# Single-residue variants of a nanobody against an Enterococcus DUF1801 protein

The target is a DUF1801 domain-containing protein from Enterococcus.

Target sequence: MNSEKSYTQIKQLIEQETNQAGKSFTVGKFTGIGWLFIQHSPEEPASPLIAVKQYAKTVNIYVPIDENEPPLVEQYAQIFGKSNLGKTCIRISSLTPTRLDALKALVQKIKREAEQSA

Starting nanobody (VHH), numbered sequentially along the chain: EVQLVESGGGLVQPGGSLTLSCAASGFTLSSYVVAWYRQAPGKKRELVAFIGIDGKAGYMDSVKGRFTISRDNAKNSVYLQMNSLRAEDTAVYYCAAARENSDDESWGQGTLVTVSS

A model of the two together, with the target as the first chain:
């Protein structure tokens, strides 16, 4: 199925929860939309804490990892199903109201942690 | 026919405990991810907790530490253990289930939990 509706919904959700517009970014051949950009060194472009890439049939969301805590996808994204979860990635082929609610909670968590680290 | 049936709701005093059940009939719940929702009078329905097919769980901040979701595939059921209940936990509680990679989500009819203030 076409991923356009899910892509729009996910971008809108992240923009609402982070209170910022997404920014296009490219790393190698990967081009996506990012939020909550962090500058790791002055020689490299800032990188996003939340990234989204649209594919033909899925929308993939990429989130940070903290080796000292359980992965965020384990804490917030089990509703998407284990086969759709990587350590830092959620592959979304379908959205339900429940999955949108879980994404909202995940984005709010990332935003809170980014604000505390600033 | 595919059904989810919640049970175990009732009246309980603040600080009390209650166990809700979500039982599936007409399908096997073991390949489904399951969530609990609640809806208080006059409020939007809100997500409470969810559990994956491997038994790993997630919780909203409002219930973390007080509620525990679990699954028992042999009984084709998911449970919500609610401890340290508060008046604001009063709501109709619903379970919802979906297979991985499916747009379809099945919902139960709800069970009422009342925590007297």
């Amino acid at each position: 199925m076409n991923s356009e509706k899910s892509y729009t919904q996910i971008k809108q959700l992240i923009e609402q929860e982070t209170n910022q517009a997404g920014k296009s970014f490219t790393v190698g051949k990967f081009t996506g939309i990012g939020w909550l950009f962090i500058q790791h060194s002055p020689e490299e472009p800032a990188s996003p804490l939340i990234a989204v890439k649209q594919y033909a049939k899925t929308v993939n969301i990429y989130v940070p990892i903290d080796e000292n805590e359980p992965p965020l996808v384990e804490q917030y994204a089990q509703i998407f199903g284990k086969s759709n979860l990587g350590k830092t990635c959620i592959r979304i082929s379908s959205l339900t109201p429940t999955r949108l609610d879980a994404l909202k909670a995940l984005v709010q968590k990332i935003k809170r942690e980014a604000e505390q680290s600033a | 026919e595919v059904q989810l049936v919640e049970s175990g709701g009732g009246l309980v005093q603040p600080g009390g405990s209650l166990t809700l059940s979500c039982a599936a009939s007409g399908f096997t719940l073991s390949s489904y991810v399951v969530a609990w929702y609640r809806q208080a009078p006059g409020k939007k329905r809100e997500l409470v907790a969810f559990i994956g097919i491997d038994g790993k769980a997630g919780y909203m901040d409002s219930v973390k530490g007080r509620f525990t979701i679990s699954r028992d595939n042999a009984k084709n059921s998911v449970y919500l253990q609610m401890n340290s209940l508060r008046a604001e936990d009063t709501a109709v509680y619903y379970c919802a289930a979906a297979r991985e990679n499916s747009d379809d989500e099945s919902w139960g009819q709800g069970t009422l939990v009342t925590v007297s203030s």

All structures, and all judgments of whether a swap strengthens, weakens or preserves binding, are computed rather than measured.

## 1. Glycine 52 to asparagine

The starting nanobody is the initial parent, and its Gly52, in CDR2, grazes target Gln78. With asparagine here, predicted affinity decreases, and the parent is kept. The mutant cannot be placed reliably on the target, so its contacts are unknown. The position may lack room for a side chain.

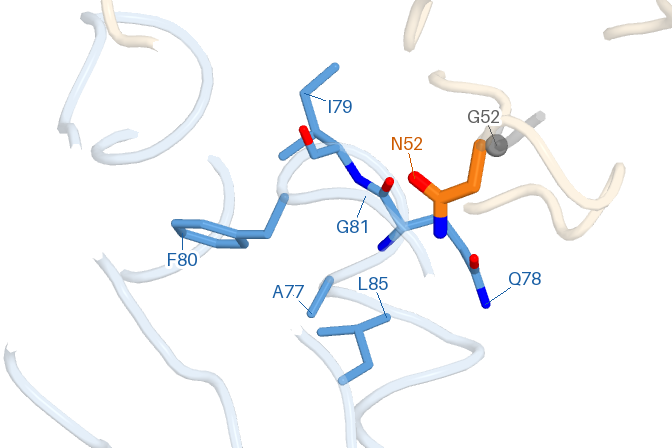
Glycine 52 (gray) to asparagine (orange), overlaid on the parent's pose, with target residues Ala77 to Gly81 and Leu85 in blue. In every panel, a dashed line is a polar contact in that particular model; the text follows the consensus of the predictions, so the two can differ.

## 2. Serine 102 to asparagine

Ser102, in CDR3, hydrogen-bonds through its backbone to target Ser94 and Arg99. The asparagine mutant scores below the parent and is set aside. No dependable binding geometry emerges. Because the original bonds use the main chain, the swap may act indirectly, through the shape of the loop.

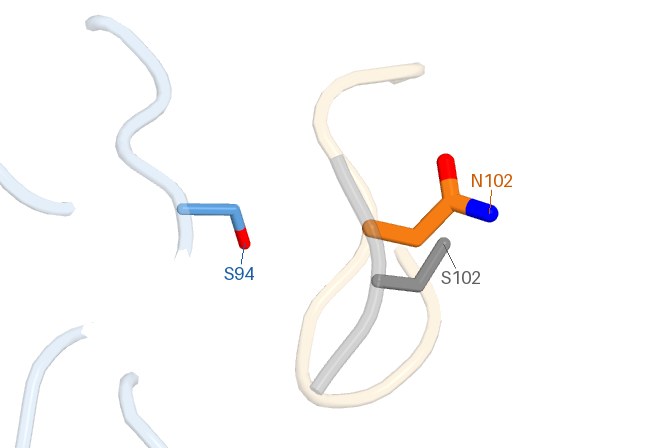
Serine 102 to asparagine, beside target Ser94.

## 3. Aspartate 103 to glutamate

Asp103 of CDR3 rests against target Ser94. Lengthening it to glutamate leaves predicted affinity essentially unchanged, and the parent stays. Glu103 keeps the Ser94 contact, while framework Tyr37 loses its hydrogen bond to target Thr98. The site appears to accept either acidic side chain.

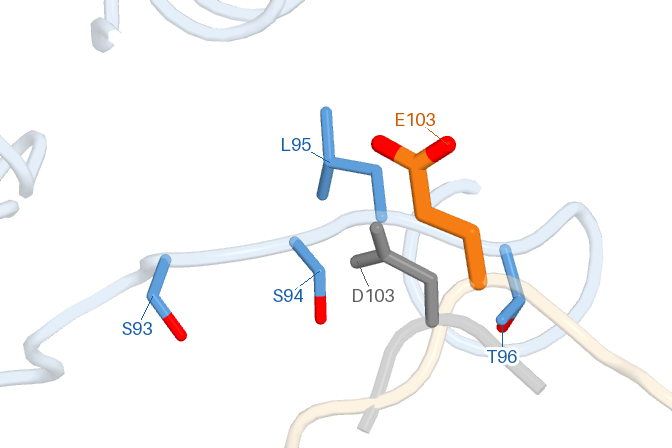
Aspartate 103 to glutamate, with target Ser93, Ser94, Leu95 and Thr96.

## 4. Glutamate 100 to threonine

In CDR3, Glu100 lies against target Gly81 and hydrogen-bonds to target Ser83 and the backbone of Lys82. The predicted effect of threonine is negative, so glutamate remains. The modelled complex is too uncertain to assign contacts, but a short, branched side chain probably cannot reach the same partners.

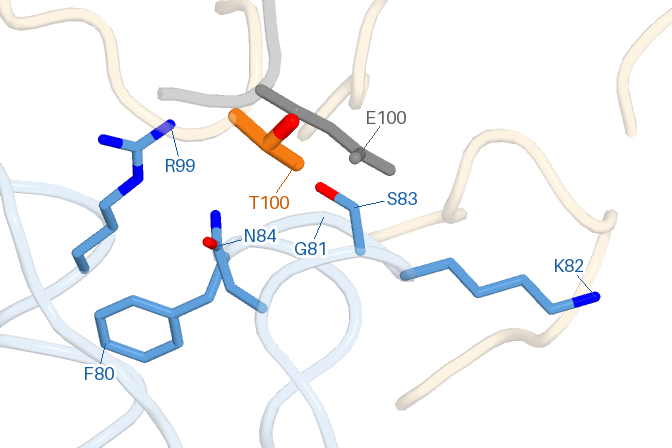
Glutamate 100 to threonine, overlaid on the parent's pose, with target Phe80 to Asn84 and Arg99.

## 5. Valine 34 to serine

Val34, in CDR1, makes only marginal contact with target Ile79. The swap to serine is computed to be unfavorable and is not retained. The mutant has no well-defined bound position, and so faint a contact does not explain the result. Valine may instead support the nanobody's own hydrophobic packing.

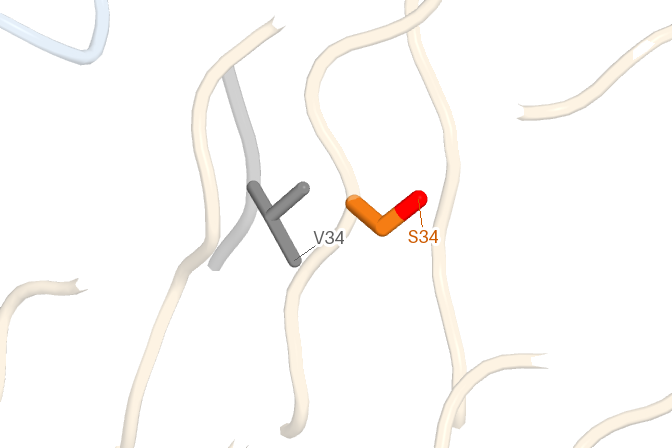
Valine 34 to serine, with no target residue near enough to be shown.

## 6. Glutamate 105 to threonine

Glu105 of CDR3 sits against target Thr96 and hydrogen-bonds to both it and Thr98. The threonine mutant is inferior by the score, leaving the parent in place. Its arrangement on the target is unresolved. Threonine can form hydrogen bonds, but its hydroxyl may lie too close to the backbone to bridge this gap.

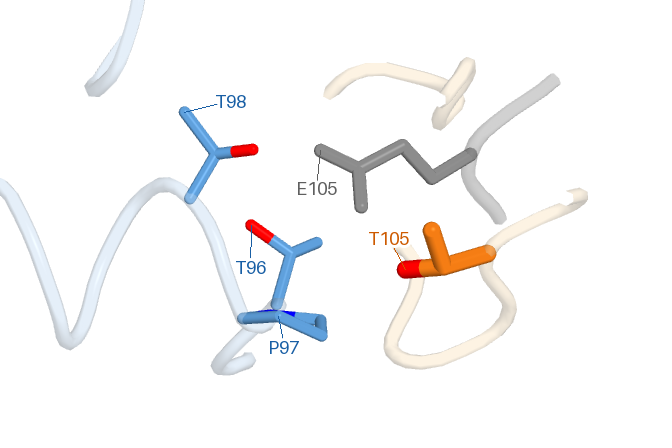
Glutamate 105 to threonine, with target Thr96, Pro97 and Thr98.

## 7. Phenylalanine 50 to glutamine

The ring of Phe50, in CDR2, covers a helical patch formed by target Gln75, Tyr76, Gln78 and Ile79. Predicted affinity decreases with glutamine, and the swap is dropped. No trustworthy complex is obtained. A flexible, polar amide is probably a poor substitute for a broad aromatic face against tyrosine and isoleucine.

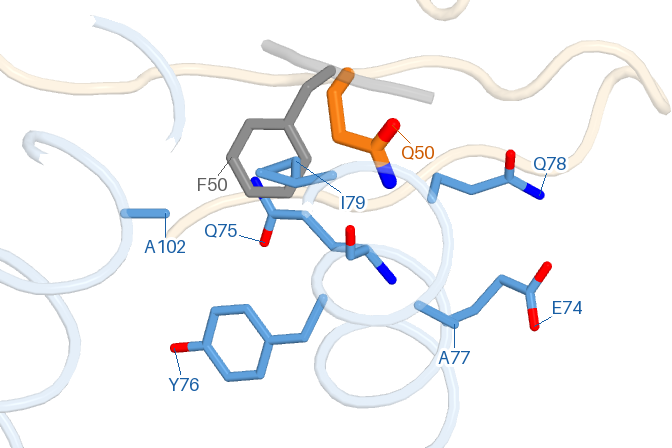
Phenylalanine 50 to glutamine, with target Glu74 to Ile79 and Ala102.

## 8. Serine 102 to alanine

This swap removes the hydroxyl of binder Ser102, whose backbone bonds to target Ser94 and Arg99. The predicted effect is negative, and serine is kept. The mutant's placement is uncertain. Since alanine is smaller than serine, crowding is an unlikely cause, and the hydroxyl itself may help hold CDR3 in shape.

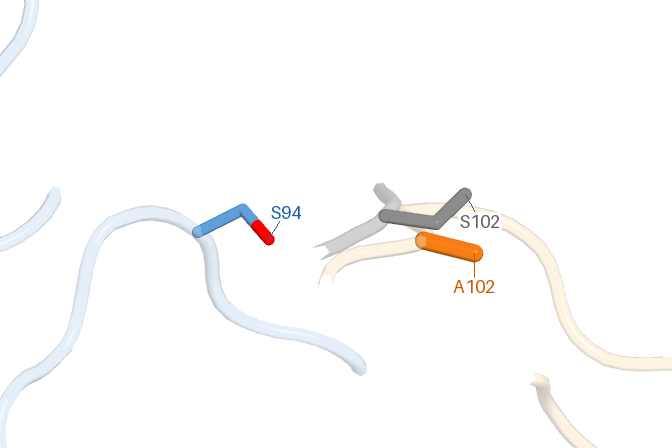
Serine 102 to alanine, beside target Ser94.

## 9. Serine 102 to arginine

A long, positively charged side chain replaces binder Ser102, where the main chain bonds to target Ser94 and Arg99. The mutant scores below the parent and is discarded. Its contacts cannot be read reliably. Repulsion from target Arg99 is conceivable, but a loop that depends on serine would better account for asparagine and alanine as well.

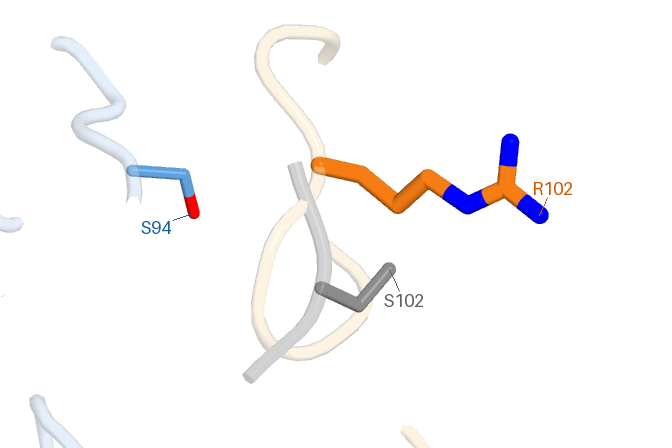
Serine 102 to arginine, beside target Ser94.

## 10. Alanine 57 to asparagine

Ala57, in CDR2, only brushes target Glu74. Asparagine is computed to be unfavorable, so the parent is unchanged. The prediction settles on no clear binding mode, and the original contact is too slight to suggest why.

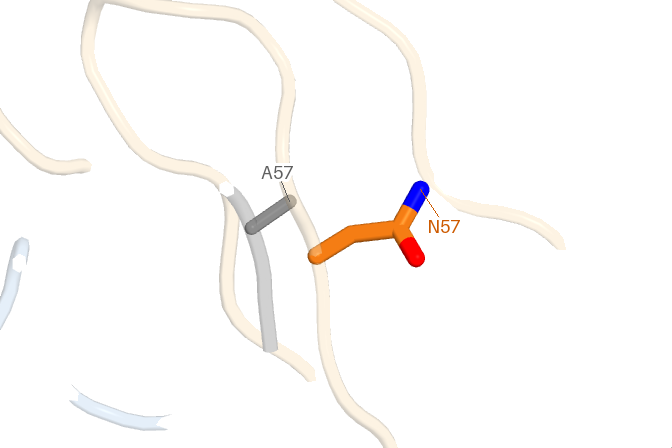
Alanine 57 to asparagine, with no target residue close enough to appear.

## 11. Glycine 52 to isoleucine

Binder Gly52, at the edge of contact with target Gln78, receives a bulky hydrophobic side chain. Predicted affinity decreases, and glycine stays. The bound geometry is again doubtful. With both polar asparagine and nonpolar isoleucine disfavored, the likely constraint is space or backbone conformation.

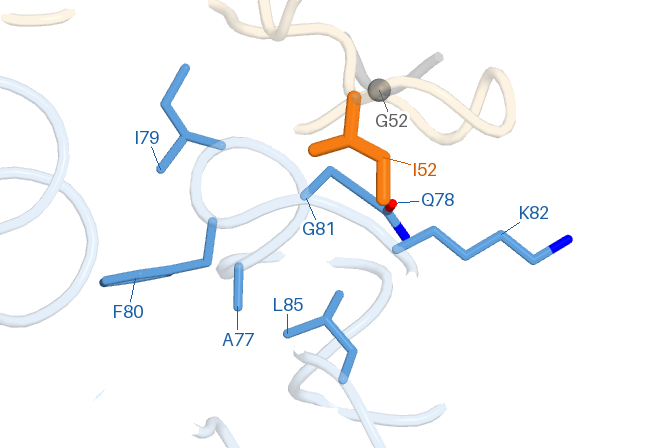
Glycine 52 to isoleucine, overlaid on the parent's pose, with target Ala77 to Lys82 and Leu85.

## 12. Glutamate 100 to tyrosine

An aromatic ring replaces binder Glu100, which engages target Gly81, Lys82 and Ser83. By the score, this mutant is inferior, and it is not carried forward. It gives no convincing docked arrangement. Tyrosine has the length that threonine lacks, so the two results suggest that glutamate's charge or flexibility matters beyond reach alone.

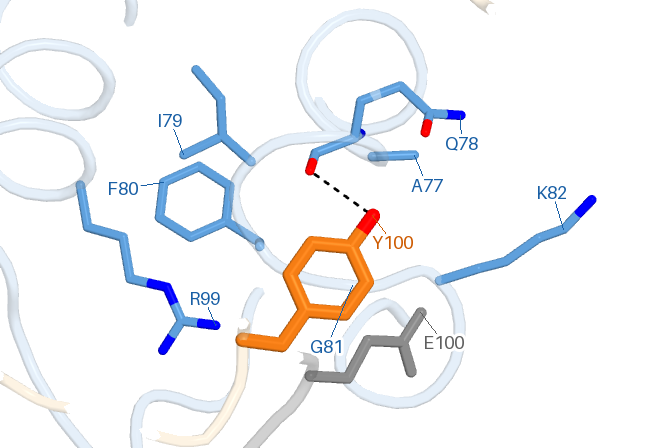
Glutamate 100 to tyrosine, with target Ala77 to Lys82 and Arg99.

## 13. Arginine 99 to tyrosine

The binder's Arg99, in CDR3, makes a backbone hydrogen bond to the target's identically numbered Arg99. Tyrosine has a negative predicted effect, and the parent is retained. The mutant cannot be positioned with confidence. A main-chain bond does not explain a side-chain preference, although the ring might alter how CDR3 folds.

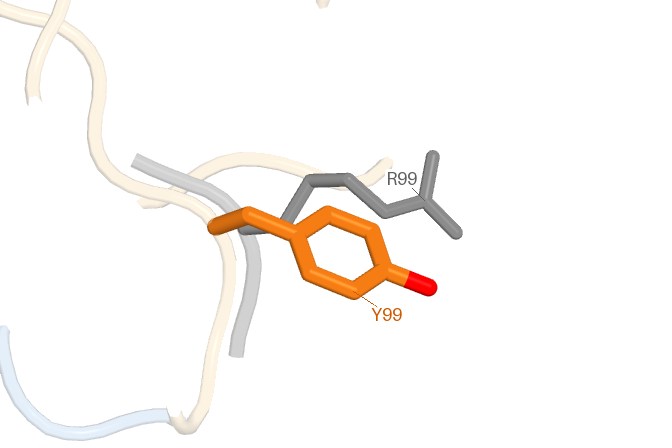
Arginine 99 to tyrosine, overlaid on the parent's pose, with no target residue near enough to be drawn.

## 14. Alanine 98 to tyrosine

Ala98, in CDR3, makes only glancing contact with target Arg99. With tyrosine, predicted affinity increases, and this mutant becomes the parent.

Tyr98 lies against target Thr96, Thr98 and Arg99 and hydrogen-bonds to the backbone of target Ile79. The ring probably fills space that alanine leaves open, with the hydroxyl anchoring its far end. Elsewhere, binder Val33, Tyr37 and Leu47 lose their packing against target Ile79, Thr98 and Asp101, respectively, and binder Lys56 comes near the like-charged target Lys82. The new contacts appear to outweigh these costs.

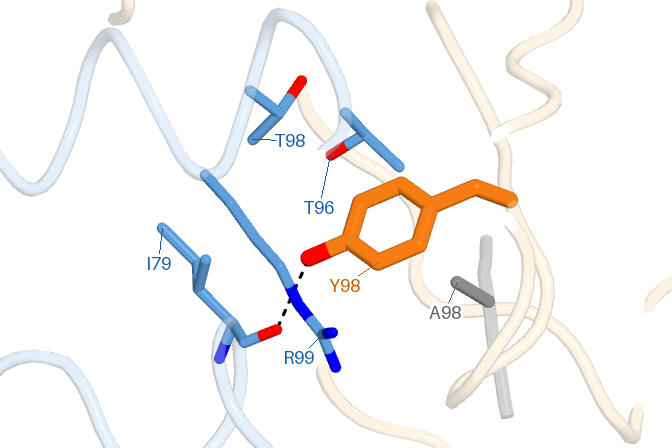
Alanine 98 to tyrosine, with target Ile79, Thr96, Thr98 and Arg99.

## 15. Tyrosine 98 to leucine

In the new parent, Tyr98 links the backbone of target Ile79 to the surface formed by target Thr96, Thr98 and Arg99. The leucine mutant scores below this parent, so tyrosine is carried forward.

Leu98 touches only target Ile79. Binder Asp103 loses a hydrogen bond to the backbone of target Leu95, although binder Val33 gains contact with target Gln78, and binder Tyr37 settles against target Thr98 and bonds to its backbone. Hydrophobicity alone seems insufficient, since leucine, like alanine, lacks tyrosine's reach, flat ring and hydroxyl.

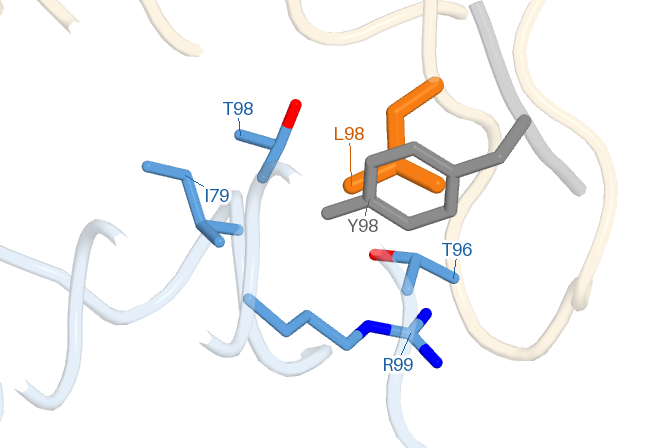
Tyrosine 98 to leucine, with target Ile79, Thr96, Thr98 and Arg99.

## 16. Glutamate 105 to glutamine

In the Tyr98 parent, binder Glu105 contacts target Pro97 and hydrogen-bonds to the side chain and backbone of target Thr98. The swap to glutamine is computed to be strongly favorable and is kept.

Gln105 preserves these interactions and adds packing and a hydrogen bond with target Thr96. The backbone of binder Ala57 also gains a hydrogen bond to target Gln78. Glutamine retains glutamate's length, but its amide can donate as well as accept hydrogen bonds and costs less to bury than a charge, which plausibly suits this uncharged patch. Neutrality alone is probably not enough, given the result for the shorter threonine in the earlier parent.

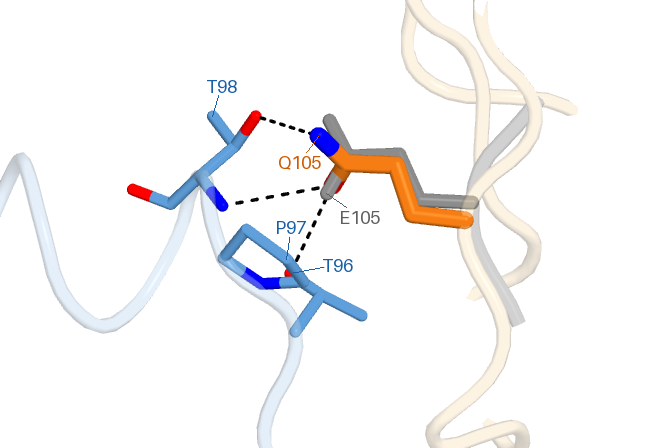
Glutamate 105 to glutamine, with target Thr96, Pro97 and Thr98.

## The resulting design and the target's preferences

The best design of the series combines alanine 98 to tyrosine with glutamate 105 to glutamine. It scores far above the starting nanobody, and its interface is predicted with moderate confidence.

Final sequence: EVQLVESGGGLVQPGGSLTLSCAASGFTLSSYVVAWYRQAPGKKRELVAFIGIDGKAGYMDSVKGRFTISRDNAKNSVYLQMNSLRAEDTAVYYCAAYRENSDDQSWGQGTLVTVSS

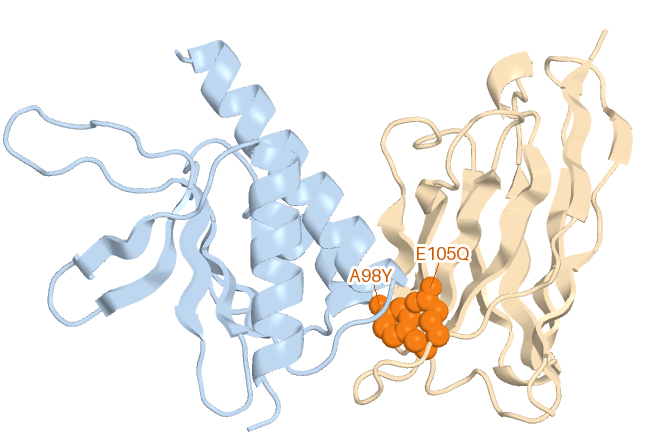
The whole final complex, with the target in pale blue, the binder in pale orange, and binder Tyr98 and Gln105 as orange spheres.

The predictions favor a binder that spans two target regions, the helical stretch around Tyr76 to Ile79 and the segment from Ser94 to Asp101. Binder position 98 connects them and is best served by a long aromatic side chain with a hydrogen-bonding tip. Position 105 favors a long, neutral amide facing target Thr96, Pro97 and Thr98. Position 50 favors an aromatic ring against target Tyr76, Gln78 and Ile79.

In the final model, framework Tyr37 also bonds to target Thr98 and Asp101, and framework Met60 rests on target Tyr76, though neither position is varied here. Binder Asp103 meets target Ser94 and Leu95, and glutamate is tolerated there in the starting design. The backbone bonds to target Ser94 and Arg99 now come from binder Glu100 instead of Ser102, so CDR3 preferences seen in the starting design may not transfer exactly.

With that caution, the predictions favor keeping binder Val34, Ala57, Arg99, Glu100 and Ser102. They argue against adding bulk at Gly52, trading the ring at position 50 for a polar amide, placing a smaller aliphatic residue at position 98, or shortening the side chain at position 105.